Editing a minibinder against ribosome-recycling factor

The starting design was a 69-residue minibinder with three helices, the first two of which lay against ribosome-recycling factor from the Parcubacteria group. All structures and binding outcomes here were computed, and none was measured in an experiment.

Target sequence: MLTIENFLPEFKKIQEHLKEELSHLRTGRANSAILDSVLVESYGTKMNLKGVASIAVPDPKTITIEPWDKTMLKEIEKAILVSNIGLNPVNDGKMVRLVMPPMTEEFRKELLKVVNQKLEASRISLRQLRDKIRDEISEQEKSKLLSEDQRFALQEKLEKTMKEQNDFLKQLADEKEKEVMTI

Starting binder: MKQSELSKEDQDAIAQYYMMFQLVLEFPELKGVLEKYRDRVIKRNPALADNLKAARDAAIKQAEAEKAQ

The predicted pose of the binder on its target:
Amino acid sequence: MLTIENFLPEFKKIQEHLKEELSHLRTGRANSAILDSVLVESYGTKMNLKGVASIAVPDPKTITIEPWDKTMLKEIEKAILVSNIGLNPVNDGKMVRLVMPPMTEEFRKELLKVVNQKLEASRISLRQLRDKIRDEISEQEKSKLLSEDQRFALQEKLEKTMKEQNDFLKQLADEKEKEVMTI
Amino acid sequence: MKQSELSKEDQDAIAQYYMMFQLVLEFPELKGVLEKYRDRVIKRNPALADNLKAARDAAIKQAEAEKAQ
Repeated sequence: MLTIENFLPEFKKIQEHLKEELSHLRTGRANSAILDSVLVESYGTKMNLKGVASIAVPDPKTITIEPWDKTMLKEIEKAILVSNIGLNPVNDGKMVRLVMPPMTEEFRKELLKVVNQKLEASRISLRQLRDKIRDEISEQEKSKLLSEDQRFALQEKLEKTMKEQNDFLKQLADEKEKEVMTI
Repeated sequence: MKQSELSKEDQDAIAQYYMMFQLVLEFPELKGVLEKYRDRVIKRNPALADNLKAARDAAIKQAEAEKAQ
């Protein structure tokens, strides 16, 4: 029997596709991987920074480097300065902190446009699915597999589902827009 | 240009370019604004061209490593 619930997997695919596309914006945030190429001199040999320190990202713009041995702080600071990654380390005697510069306003505006473009592409996919479901409802009524009353009920439920799906997609985009305002 | 010779502004520009390039790899629509930014940085300090190239190469290497996982 035709139900709107039969199409929930397709609605979910649209939601997950938007989530996937928006997840790529995390690549513009502070990420410890920028430090993967940094080598620190320890006991006469060069070691990967991860081998001598605990690296964390406590917020989107900050990387912290806490060495197992605090005597390594100056060597870590030096290694970062010579690595040409464009970050200026701040050594507080306990750890080294790297603070990412804020994104330019021009670039932020273009990023927000991309978020809106992805939202609109998802809404287009959602409308295509609505049209597919409407066609199926119409064909089953024409074939007398649905009564007129059943057709009306399905159409009303489809409209309600479409509103709920659009609101969900908008919420995903709004949450990402808030995140972009912080990078 | 060596890190010890970079102003704070130049250091920030290199880091910003790295972050922007990572996003352009995921969102090619951003290429135009990235190129404008690159041109402004080089106009201000032409010696940064090699630093920006290194940042680009690091961003590409990072993106390839993440894709392989």

Helix 1 ran across the target's loops, with I14 and A15 on target G86, M19 on target M100 and P101, and L23 on target L25, F107 and L111. The binder's F27, L30 and V33 covered the target helix spanning E106 to K118. Binder R40 and E29 formed salt bridges with those two end residues, respectively.

Each step below edited the best binder so far, called the template.

Step 1. Q16E in helix 1 and F27L in the following loop were together expected to hurt binding. E16 gained a hydrogen bond to the backbone of target T104. L27 kept the phenylalanine's contacts with target H24 and L25 but no longer reached V114 or K118. The ring may have been needed to span those patches, though neither edit was tested alone.

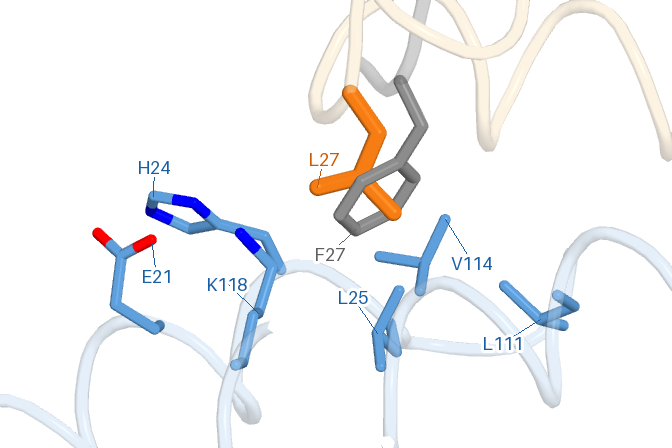
F27L near target H24, L25, V114 and K118, with the old side chain gray, the new one orange and target residues blue. Only one of the repeated predictions is pictured each time, with dashes for its possible hydrogen bonds; the text counts only contacts that most of the models share.

Step 2. Q11Y in helix 1 and Q62R in helix 3 were predicted to boost binding greatly. Tyrosine extended the contact at target N88 to G86 and L87, while arginine settled against target N31 and A33, where glutamine had only grazed A33 and D36. Both larger side chains plausibly buried more surface, so the credit could not be divided. This design became the template.

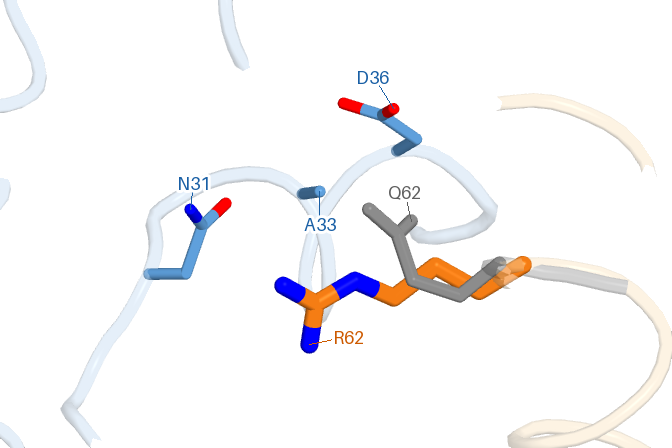
Q62R beside target N31, A33 and D36.

Step 3. M19N, in helix 1, sharply diminished predicted binding. Methionine had rested against target R29, M100 and M103, whereas asparagine hardly reached M100. A short polar amide probably could not replace a long, flexible side chain in this largely nonpolar spot.

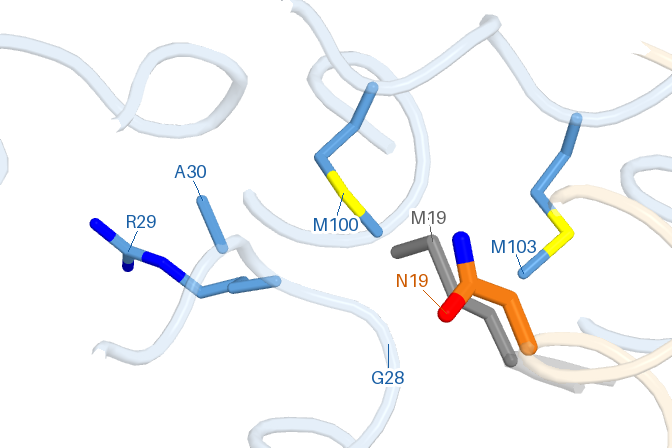
M19N among target R29, M100 and M103.

Step 4. The helix 1 pair Q16L and Y18I was expected to hurt. L16 touched target P101 and M103 but lacked the amide that had hydrogen-bonded to the P102 backbone. Binder position 18 traded target I34 for I85. Losing either the hydrogen bond or the ring's reach could have been responsible, and the template stayed.

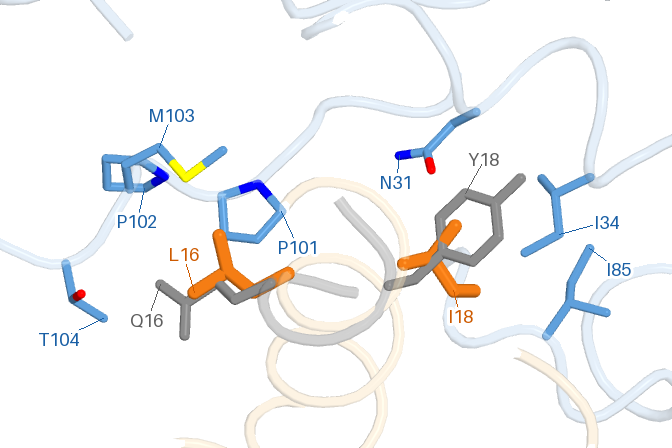
Q16L and Y18I with target I34, I85, P101, P102 and M103.

Step 5. Predicted binding fell steeply with Y11W and L23V, both in helix 1. Tryptophan kept the tyrosine's contacts and added target L81. Valine held on to target F107 but lost L25 and G28. Withdrawal from that target loop looked like the likelier cause, although the pairing left it unproven.

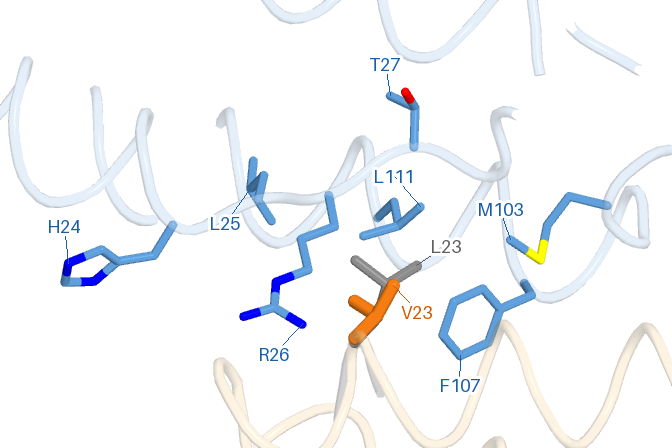
L23V near target L25, F107 and L111.

Step 6. Y11H with R62Y was predicted to diminish binding. Histidine hydrogen-bonded to the backbone of target G86 and kept N88, but covered less of that loop. Binder position 62 moved from target N31 and A33 to D36 and S37, and binder Q16 lost its hydrogen bond. The new contacts apparently did not repay the losses.

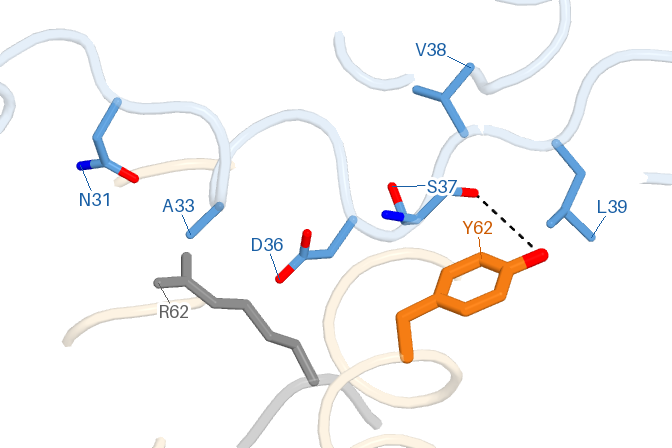
R62Y with target N31, A33, D36 and S37.

Step 7. M20Q, in helix 1, was expected to help. Glutamine preserved the methionine's packing against target M103 and F107 and added a hydrogen bond to the T104 backbone. Binder L34 also met target F107. A side chain of similar length with a polar tip seemed to suit this mix of nonpolar surface and exposed backbone, and the edit joined the template.

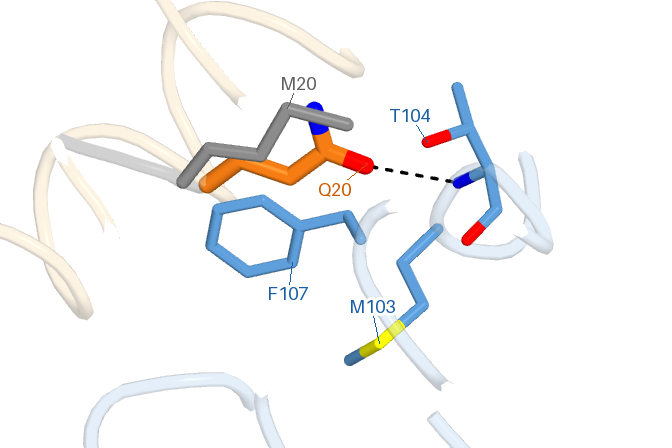
M20Q beside target M103, T104 and F107.

Step 8. K2S and Q3F in the opening loop, with Q22L in helix 1, left predicted binding about level. Neither loop position had a lasting target contact before or after, and leucine lay against target T27 as glutamine had. The extra hydrophobic surface found no new partner, and the edits were not kept.

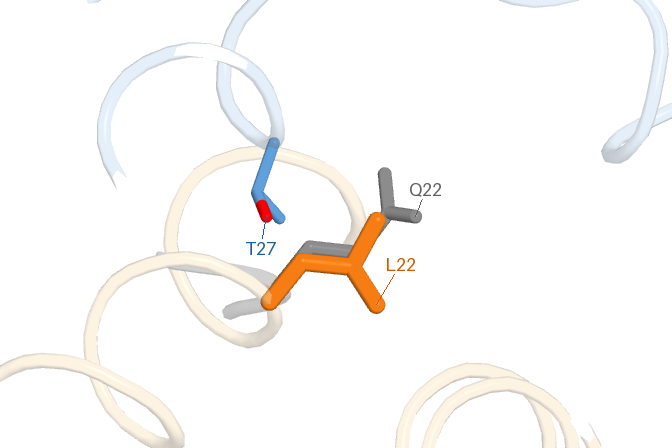
Q22L next to target T27.

Step 9. Q16V was expected to make little difference. Valine stayed on target P101 but gave up the hydrogen bond to the P102 backbone. That bond therefore seemed dispensable, casting some suspicion on Y18I in step 4. The template retained glutamine.

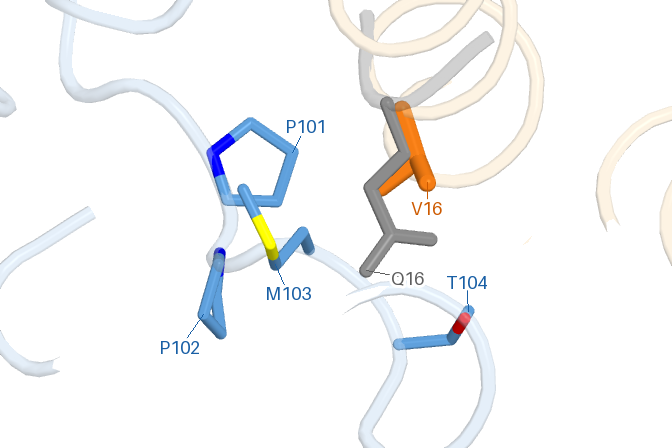
Q16V along target P101 to T104.

Step 10. L23K was predicted to diminish binding severely. Like valine earlier, lysine kept target F107 while losing L25 and G28, which strengthened the inference that contact with this loop mattered. Placing a charge beside nonpolar residues may have added to the cost.

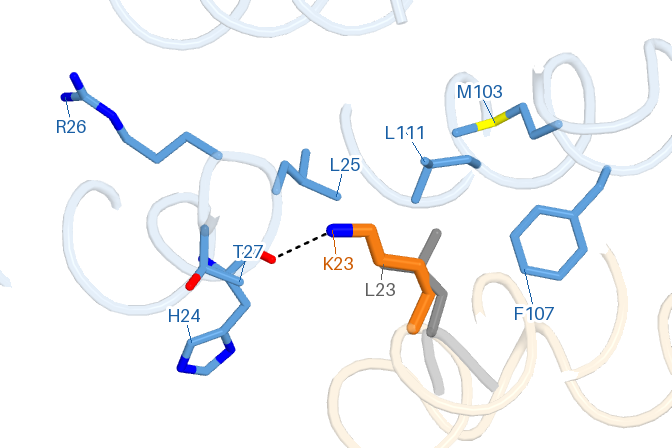
L23K near target L25, R26 and F107.

Step 11. Q20E, F27Y and E29L, running from helix 1 into helix 2, were expected to hurt badly. In the template, Q20 had bonded to the target T104 backbone, F27 had spanned target H24, L25, V114 and K118, and E29 had formed a salt bridge with target K118. The variant could not be placed reliably on the target, leaving no new contacts to explain the drop.

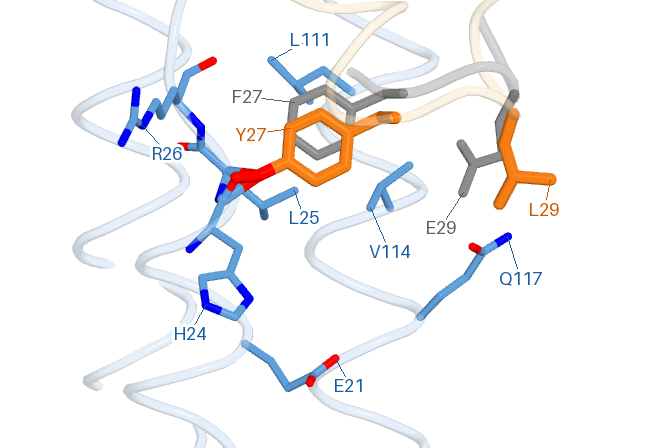
F27Y and E29L with target H24, L25, V114 and Q117.

Step 12. L23N, K36S and A65E, one in each helix, together boosted predicted binding. Asparagine exchanged the leucine's contacts with target L25, G28 and F107 for packing against R26 and a hydrogen bond to its backbone. Unlike valine or lysine, it still engaged that loop, which may explain the difference. Binder position 36 remained without a stable contact and E65 only brushed target S37, but neither could be ruled out as a contributor. All three entered the template.

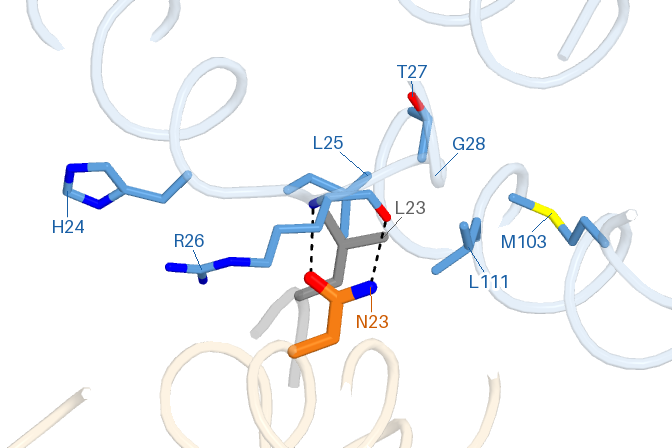
L23N beside target L25, R26, T27 and G28.

Step 13. With D12E and E26D in helix 1, expected binding was essentially unchanged. The longer E12 reached target P102 as well as P101, and D26 turned a glancing contact with target R26 into a salt bridge. These added contacts brought no evident benefit, so the template stood.

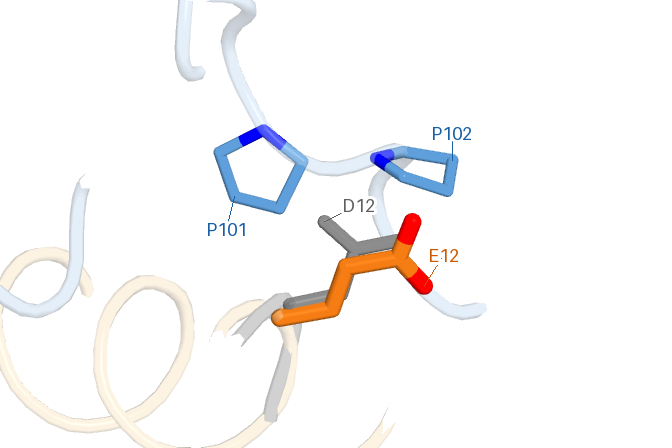
D12E near target P101 and P102.

Step 14. D12G in helix 1 and L30V in helix 2 were predicted to hurt binding greatly. D12 had leaned on target P101, and L30 on target E110, L111 and V114. No dependable binding arrangement emerged for the variant. Glycine can destabilize a helix and valine has less reach than leucine, but both explanations remained conjecture.

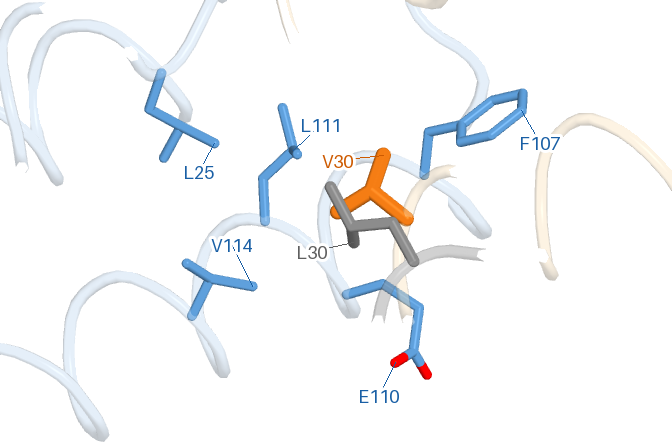
L30V, with the variant laid onto the earlier design's pose, near target E110, L111 and V114.

Step 15. Q22E, in helix 1, caused a large drop in predicted binding. Glutamine had rested against target R26, and glutamate formed a salt bridge with it. The binder shifted, however, gaining contacts at target G86 to N88 while Q16 lost its bond to target P102, A15 left target G86 and E29 left target V114. The new charge may have favored a poorer overall fit, and the edit was dropped.

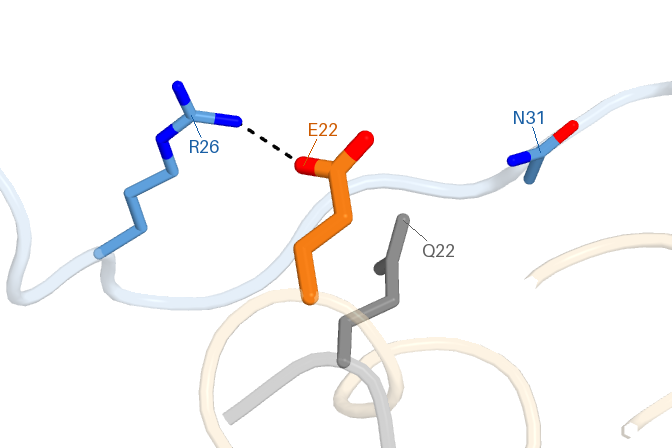
Q22E, with the old binder laid onto the new pose, beside target R26 and N31.

The best design overall came from step 12. It carried Q11Y, M20Q, L23N, K36S, Q62R and A65E, and was predicted to bind far better than the start.

Final binder: MKQSELSKEDYDAIAQYYMQFQNVLEFPELKGVLESYRDRVIKRNPALADNLKAARDAAIKRAEEEKAQ

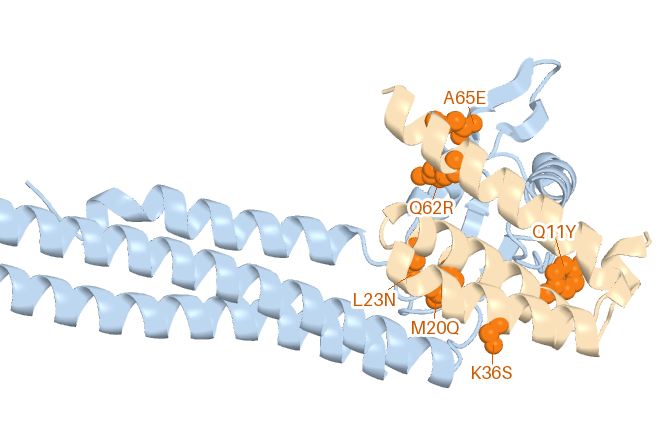
The final complex, with the target pale blue, the binder pale orange and side chains that differ from the start as orange spheres.

For this target, the predictions favored a nonpolar core of contacts bordered by neutral amides that could reach loop backbone. On the binder, the clearest single-edit evidence supported a long nonpolar methionine at 19 and glutamine at 20, which still lay against target F107 in the final model, though without its T104 bond. Position 23 did best when it engaged the target's L25 to G28 loop, as asparagine did. Combined edits suggested keeping phenylalanine at 27 and leucine at 30 against target V114, tyrosines at 11 and 18 by target N88 and I85, and arginine at 62, which ended up paired with target D36.

The predictions argued against a short polar residue at binder position 19, lysine at 23 and glutamate at 22, and less directly against shrinking 27 or 30. Valine at 16 and leucine at 22 were tolerated, while new salt bridges to target R26 from positions 22 and 26 brought no predicted gain.